The target is the transcriptional activator HlyU from Alphaproteobacteria: MAGFFSNLFGGGNKDGRPAPAETVEYNGYHITPEPLADGGQFRIAALIECDVGGERKSHQLIRADVLSDYDAAVEASLSKARQAIDQQGTALFD

The starting antibody Fv, with VH and VL each numbered sequentially, is: VH: QVQLVQSGAEVKKPGASVKVSCKASGYTFTSYLIHWVRQAPGQGLEWMGYINPNGGITKYNEKFKGKATMTSDTSASTAYMELSSLRSDDTAVYYCARAEYYDNYLDYWGQGTTVTVSS VL: DIVMTQSPSTLSASVGDRVTITCKASQSIVRLLAWYQQKPGKAPKLLISDASRLQSGVPSRFSGSGSGTEFTLTISSLQPDDFATYFCQQYGELQPTFGQGTKLEIK

A model of the two together, with the target as the first chain:
């Protein structure tokens, strides 16, 4: 299983500040990590999208968990999104 | 409160199959995953797979694809794991365990089912 | 697969000791790590999730720390009930995997 995106939207700012989270492909789904700023920390969150029957469907995954490091929150957001896809498949969009 | 009760010990000959049951109580069965973990004698824990009882989606450790089949019966609040074509190295204790959605740590465990495969 | 390596494999200690068990992941799992206690003939019992979140009913002498690839379980003052085998487990995007276990024995 391999991500097919390589910094599509974040190529210019890697050394100065966190780049915008890039979309990752997973099992036919597209995951965009979107950690939410929350009182100096980042809440685990991601947008999950997939084409189902010719229609682009989306699901906003938001967790109660927060982390102080943005890059760690991005990794955790991806991990939780992949788990959600594995566990529920297209039922995520119901 | 939360309880997972597994079926009793089994002694089988090589080539046979066995179906282990895991009856859940004290919570909403379809709101949690059931994982299966094995432990060979004197060995550590080895993850085998899970089932989501809501809809029946499964995920298997590649090592056990074709060996293990995980199913559930939501009306009986029971998960099952069938092991086929048993060999002596399938001798182990098999545990079922519960996990929350999105979190695959195992908060409640069954008591284990010993399966012994001997000729 | 993410390989989880525990150290030490066996640890001898006395009641009242402070003990530390380490778990290393072959790649970052952020904080998606759990610790289990298993006594002979019994099922494992969850102690800690998310690297440091103590489960209800687990004595406060147990604590967990770490992130990324290196994690620690600490028992601050060992009690007779704590002699057992301890396992770490990662539950990230890959298949869950367990460490090989650390047997904590009475000295």
């Amino acid at each position: 299983m391999a991500g097919f995106f390589s910094n599509l939207f974040g190529g210019g700012n890697k050394d100065g500040r966190p780049a915008p989270a890039e979309t990752v492909e997973y099992n036919g789904y597209h995951i965009t990590p979107e950690p939410l700023a929350d009182g100096g920390q980042f809440r685990i969150a991601a947008l999950i999208e997939c084409d189902v029957g010719g229609e682009r469907k989306s699901h906003q995954l938001i967790r109660a968990d927060v982390l102080s490091d943005y890059d760690a929150a991005v990794e955790a957001s991806l991990s939780k999104a992949r788990q959600a896809i594995d566990q529920q498949g297209t039922a995520l969009f119901d | 409160q939360v309880q997972l009760v597994q079926s009793g010990a089994e002694v089988k000959k090589p080539g046979a199959s066995v179906k282990v049951s895991c009856k859940a109580s004290g919570y909403t069965f379809t709101s949690y995953l059931i994982h299966w973990v094995r432990q060979a004698p004197g060995q550590g824990l080895e993850w085998m797979g899970y089932i989501n009882p809501n809809g029946g989606i499964t995920k298997y450790n590649e090592k056990f694809k074709g060996k293990a089949t995980m199913t559930s019966d939501t009306s009986a609040s029971t998960a099952y794991m069938e092991l086929s074509s048993l060999r002596s190295d399938d001798t182990a204790v098999y545990y079922c365990a519960r996990a929350e959605y999105y979190d695959n740590y195992l908060d409640y465990w069954g008591q284990g089912t010993t399966v012994t495969v001997s000729s | 697969d993410i390989v989880m390596t525990q150290s030490p494999s066996t640890l001898s200690a006395s009641v009242g000791d402070r003990v530390t068990i380490t778990c290393k992941a072959s790649q970052s799992i952020v904080r998606l790590l759990a610790w289990y206690q298993q006594k002979p003939g019994k099922a494992p019992k969850l102690l800690i999730s998310d690297a440091s979140r103590l489960q209800s009913g687990v004595p406060s002498r147990f604590s967990g720390s770490g992130s990324g690839t290196e994690f620690t379980l600490t028992i601050s003052s060992l009690q007779p009930d704590d002699f057992a085998t301890y396992f770490c487990q990662q539950y990230g995007e890959l298949q869950p995997t367990f460490g090989q276990g650390t047997k904590l024995e009475i000295k």

All structures and binding effects described here come from computation rather than experiment.

The first design, VH p.Asn52Asp in CDR-H2, is predicted to weaken binding. In the parent, the asparagine forms a hydrogen bond to the backbone of target Gln87. Aspartate lacks the amide donor and adds a charge, which may explain the loss, although its bound position cannot be predicted reliably. Asparagine stays.

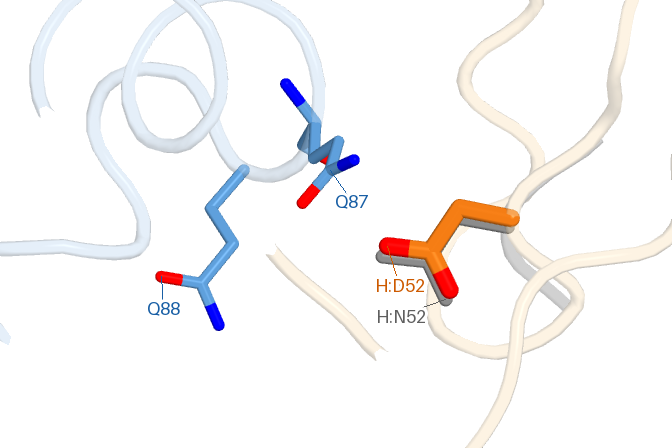
VH p.Asn52Asp beside target Gln87 and Gln88, with the old side chain gray, the new one orange and target residues blue. Each close-up shows one of several predicted models, with close polar atoms joined by dashes; the text counts only contacts that most of the models share.

With VH p.Tyr101Leu in CDR-H3, predicted affinity increases. Both side chains only graze target Arg63, Gln87 and Gln88, and the one new feature, VH Asp103 lying near the like-charged target Asp65, would ordinarily be unfavorable. The contacts do not explain the gain. This design becomes the parent.

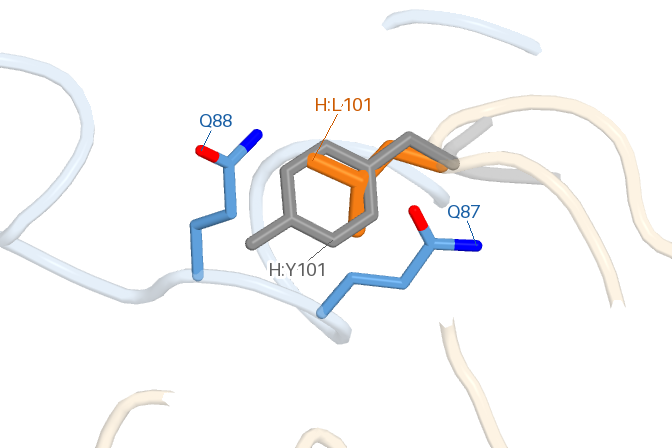
VH p.Tyr101Leu with target Gln87 and Gln88.

At the next position, VH p.Tyr102Phe is predicted to be deleterious. Either ring rests against target Leu61, Arg63 and Ala84, and backbone hydrogen bonds with target Lys80 and Gln87 persist. Removing the hydroxyl, however, removes a hydrogen bond to target Gln88, which probably outweighs new packing between VH Lys59 and target Asp86. Tyrosine is retained.

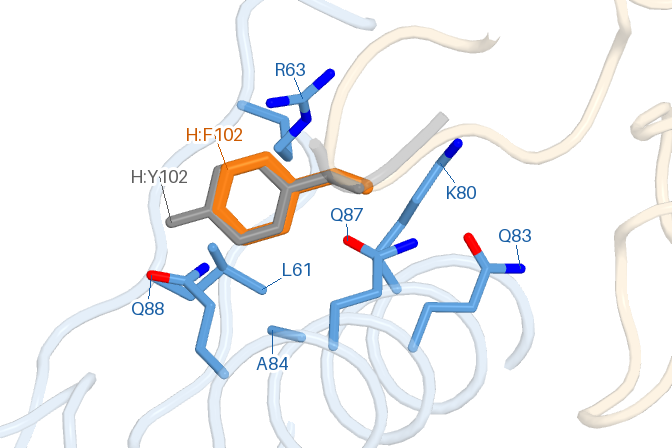
VH p.Tyr102Phe among target Leu61, Arg63, Lys80, Ala84, Gln87 and Gln88.

Predicted binding is much weaker with VH p.Leu33His in CDR-H1. The leucine lies against target Gln87, whereas the histidine design yields no dependable bound arrangement. A rigid, polar ring may be a poor replacement for an aliphatic surface beside this closely surrounded glutamine. The parent is unchanged.

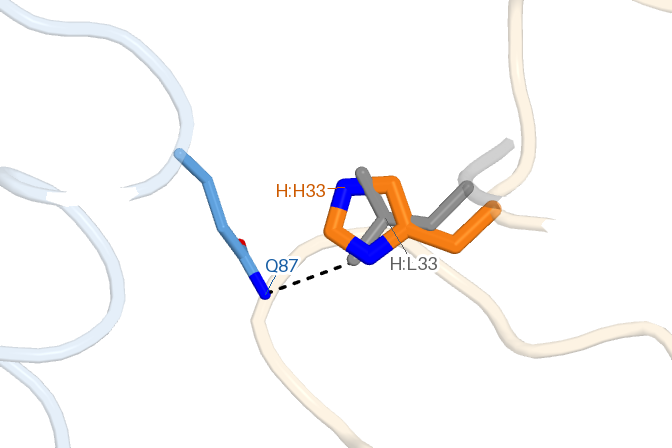
VH p.Leu33His next to target Gln87.

In CDR-H2, VH p.Tyr50Ser is predicted to weaken binding greatly. The tyrosine also presses against target Gln87, and with serine the geometry of the complex becomes uncertain. So short a side chain presumably cannot supply the broad surface of the ring, and the substitution is dropped.

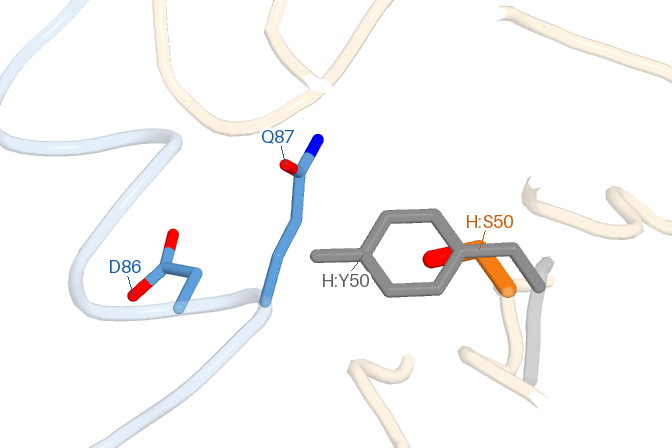
VH p.Tyr50Ser with target Asp86 and Gln87.

Further along that loop, VH p.Ile57Phe decreases predicted affinity. The ring keeps isoleucine's contacts with target Gln87 and Gln88 and extends to Gly89. Elsewhere, VL Glu93 gains a backbone hydrogen bond with target Gln83, while VL Arg31 loses its packing against target Leu67. These mixed changes give no clear cause, and isoleucine remains.

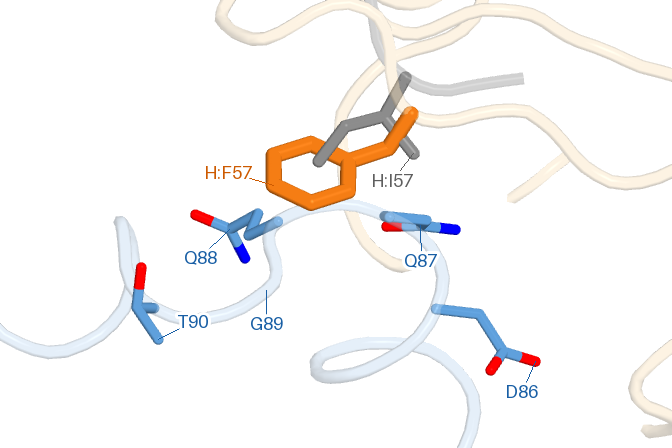
VH p.Ile57Phe alongside target Asp86 through Thr90.

The CDR-L3 substitution VL p.Gly92Ile is predicted to be deleterious. The backbone hydrogen bond with target Ser79 survives, but the added side chain finds no packing of its own, although VL Val30 gains contact with target Ala72 and Glu75. A β-branched residue may constrain the loop without enough in return. The design is set aside.

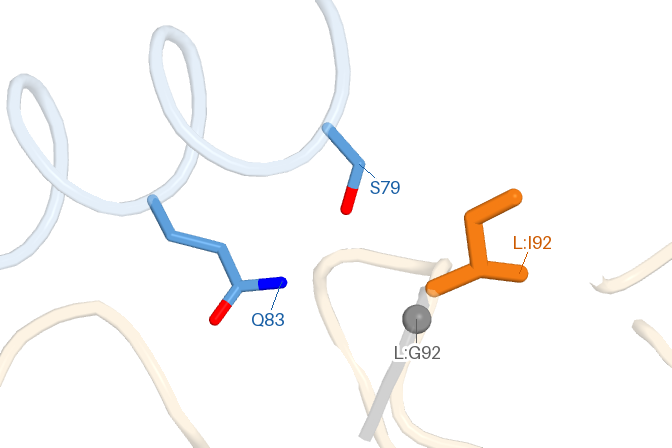
VL p.Gly92Ile near target Ser79 and Gln83.

At the same position, VL p.Gly92Phe is predicted to strengthen binding. Phenylalanine preserves the backbone bond with target Ser79 and, unlike isoleucine, lies against Glu75 and Ser79 on the target helix. Covering this surface plausibly outweighs the loss of the backbone hydrogen bond between VH Tyr102 and target Lys80. The substitution is carried forward.

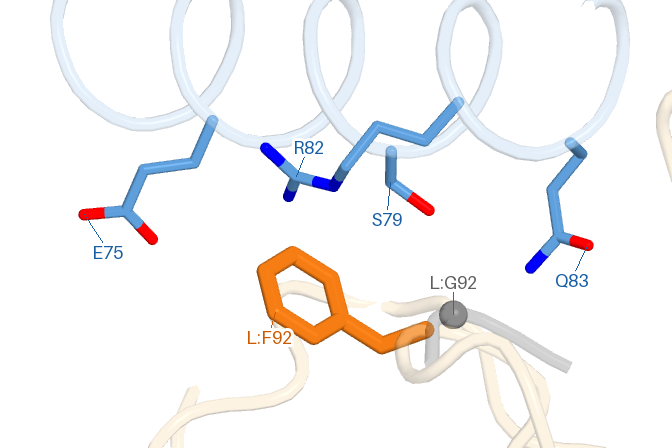
VL p.Gly92Phe with target Glu75, Ser79, Arg82 and Gln83.

Predicted binding is stronger with VL p.Arg31Asn in CDR-L1. Both residues contact target Leu67, and VL Tyr91 loses a backbone hydrogen bond with target Gln83, so the contacts offer no direct explanation. A shorter, uncharged side chain may be easier to accommodate beside a hydrophobic residue. This design is the new parent.

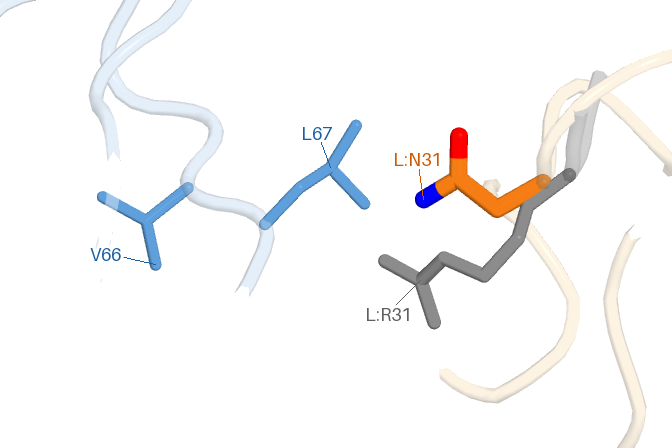
VL p.Arg31Asn beside target Val66 and Leu67.

Back in CDR-L3, VL p.Leu94Val is predicted to be beneficial. Leucine sits against target Tyr26, Arg82, Gln83 and Asp86, all of which valine merely brushes, and packing between VL Asn31 and target Leu67 also lapses. Since contact diminishes, the gain may reflect a β-branched shape that better suits this part of the loop. Valine joins the parent.

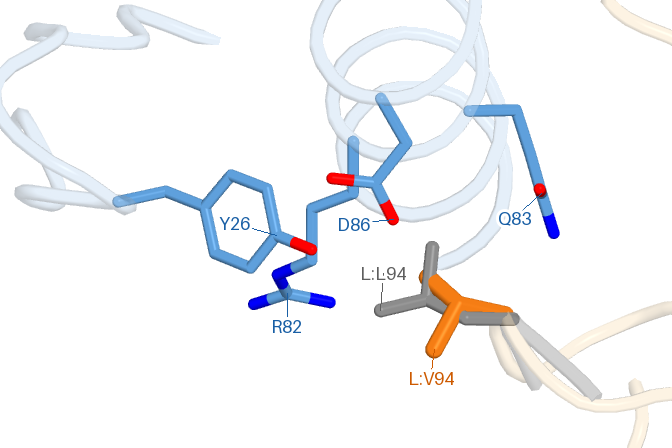
VL p.Leu94Val among target Tyr26, Arg82, Gln83 and Asp86.

With VH p.Ile57Asp, predicted affinity decreases. Isoleucine's packing against target Gln87 and Gln88 gives way to glancing contact, and a carboxylate arrives near target Asp86. Lost nonpolar surface and an unsuitable charge are likely causes, despite added contacts from VH Tyr102 and VL Tyr91. The parent keeps isoleucine.

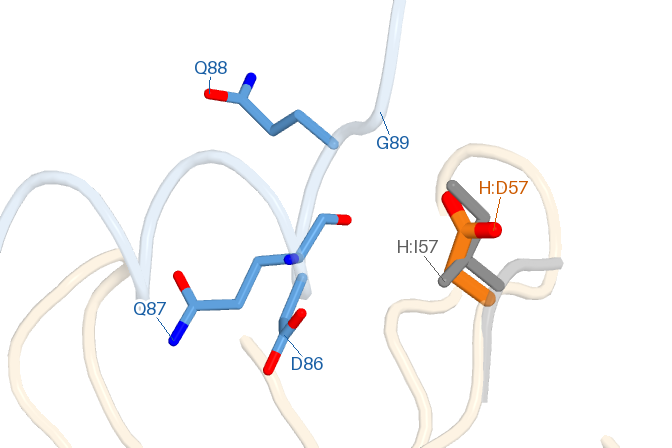
VH p.Ile57Asp alongside target Asp86 through Gly89.

The next design, VL p.Val94Glu, is predicted to weaken binding. Glutamate reaches further than valine and lies against the like-charged target Asp86, which loses its salt bridge to VH Lys59. Repulsion and the broken ion pair apparently cost more than a new bridge between VL Arg53 and target Asp65 returns. Valine stays.

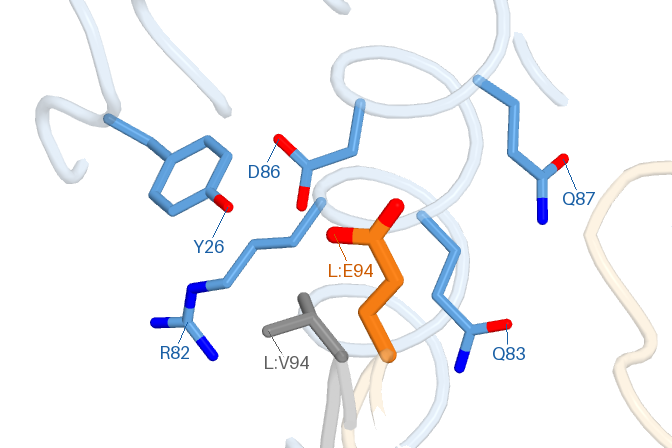
VL p.Val94Glu with target Tyr26, Arg82, Gln83, Asp86 and Gln87.

One residue earlier, VL p.Glu93Gln is predicted to be neutral. Both residues make a backbone hydrogen bond with target Gln83, an interaction that needs no charge. The glutamate's salt bridge to target Arg82 in the starting design is already absent from the parent, which remains as it is.

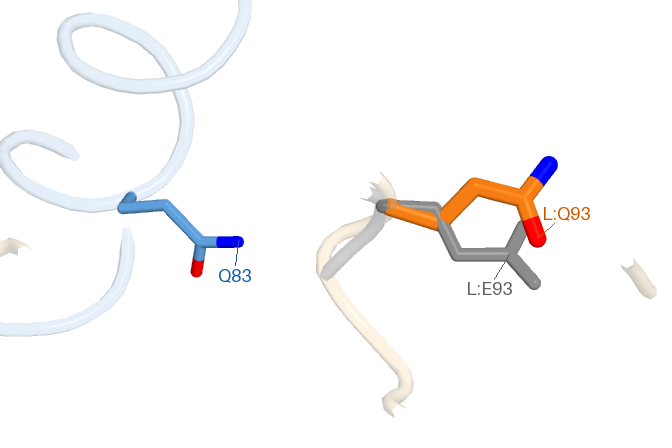
VL p.Glu93Gln next to target Gln83.

In CDR-L2, VL p.Arg53Ala leaves predicted affinity about the same. The arginine makes only marginal contact with target Asp65, and alanine has no persistent partner, suggesting that these opposite charges contribute little in the parent. The substitution is not adopted.

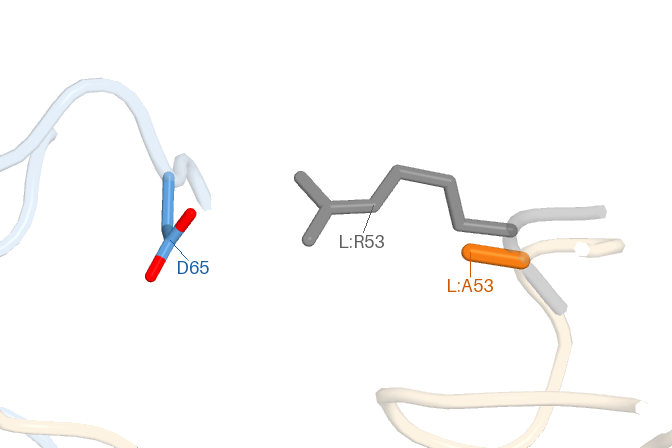
VL p.Arg53Ala with target Asp65.

Predicted binding is essentially unchanged by VH p.Asn52Tyr. The hydrogen bond to the backbone of target Gln87 is exchanged for packing against Gln88. Meanwhile, VH Tyr102 regains its backbone bond with target Lys80 and also settles against target Gln88. These gains seem to balance the loss, and asparagine is kept.

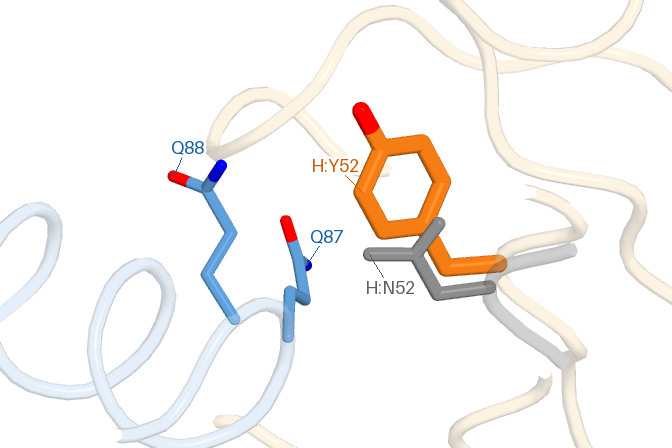
VH p.Asn52Tyr beside target Gln87 and Gln88.

The substitution VL p.Asn31Ser is predicted to be neutral. Both side chains only skim target Leu67. Their equivalence suggests that the earlier gain here comes from removing arginine more than from any particular property of asparagine. The parent stands.

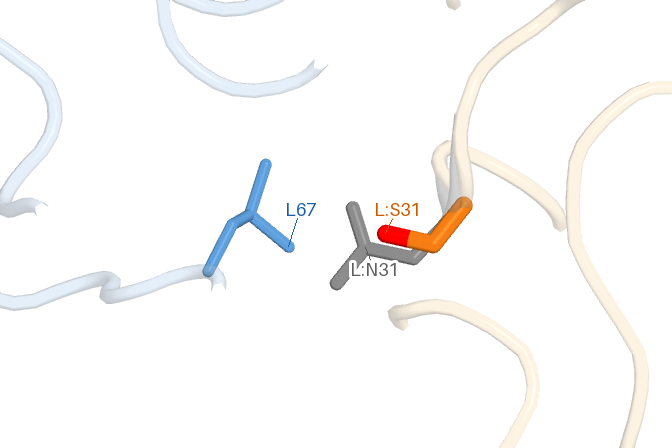
VL p.Asn31Ser near target Leu67.

With VL p.Val94Ile, predicted affinity holds steady. Isoleucine turns valine's light contact with target Arg82 and Asp86 into packing, and VH Leu101 closes against target Gln87. As isoleucine matches valine while its isomer leucine falls short, branching may matter more here than size. Valine is retained.

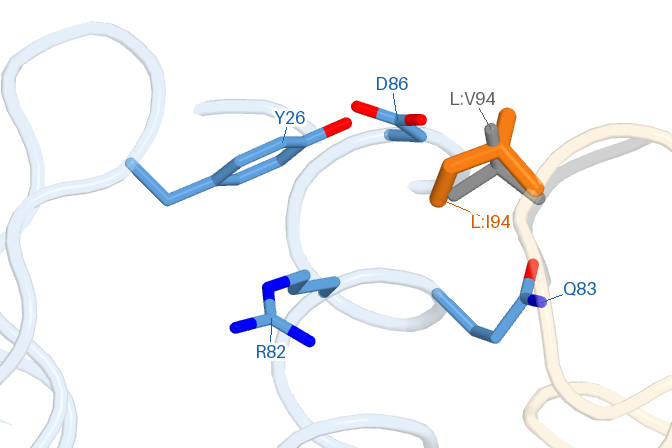
VL p.Val94Ile among target Tyr26, Arg82, Gln83 and Asp86.

In CDR-H2, VH p.Ile57Tyr has little effect on predicted binding. Like phenylalanine, tyrosine extends the packing from target Gln87 and Gln88 to Gly89, but it also forms a hydrogen bond to the backbone of target Gln88. That bond may offset a cost of fitting a ring here. Isoleucine stays.

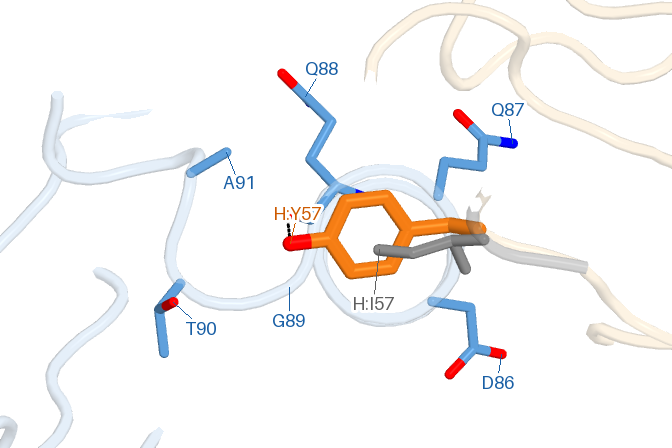
VH p.Ile57Tyr alongside target Asp86 through Ala91.

The best design combines VH p.Tyr101Leu with VL p.Arg31Asn/p.Gly92Phe/p.Leu94Val, and its predicted binding is far stronger than that of the starting Fv. Its sequence is: VH: QVQLVQSGAEVKKPGASVKVSCKASGYTFTSYLIHWVRQAPGQGLEWMGYINPNGGITKYNEKFKGKATMTSDTSASTAYMELSSLRSDDTAVYYCARAELYDNYLDYWGQGTTVTVSS VL: DIVMTQSPSTLSASVGDRVTITCKASQSIVNLLAWYQQKPGKAPKLLISDASRLQSGVPSRFSGSGSGTEFTLTISSLQPDDFATYFCQQYFEVQPTFGQGTKLEIK

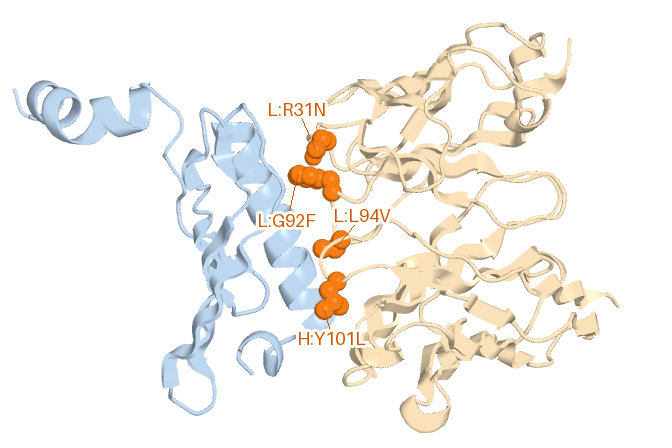
The final complex, with the target pale blue, the binder pale orange and side chains that differ from the start as orange spheres.

The predictions favor a binder that encloses target Gln87. In the confidently modelled final interface, VH Leu33, Tyr50 and Ile57 pack around it, while VH Asn52, Tyr102 and Asn104 supply hydrogen bonds. The preferred side chains are aliphatic at VH 33, large and aromatic at VH 50, asparagine or tyrosine at VH 52, and isoleucine or tyrosine at VH 57. At VH 102, tyrosine offers both a ring for target Leu61, Arg63 and Ala84 and a hydroxyl for target Gln88. Salt bridges flank this core, from VH Lys59 to target Asp86 and from VH Asp103 to target Arg63 and Lys80, though neither binder residue is varied here.

Around the core, predicted affinity benefits from phenylalanine at VL 92 against target Glu75 and Ser79, valine or isoleucine at VL 94, a small neutral polar residue at VL 31, and leucine over tyrosine at VH 101. The charges at VL 53 and VL 93 appear dispensable. The predictions argue most strongly against histidine at VH 33 and serine at VH 50. They also disfavor phenylalanine at VH 57 or VH 102, isoleucine at VL 92, and acidic side chains at VH 52, VH 57 or VL 94, which face the target's stretch from Asp86 to Gln88.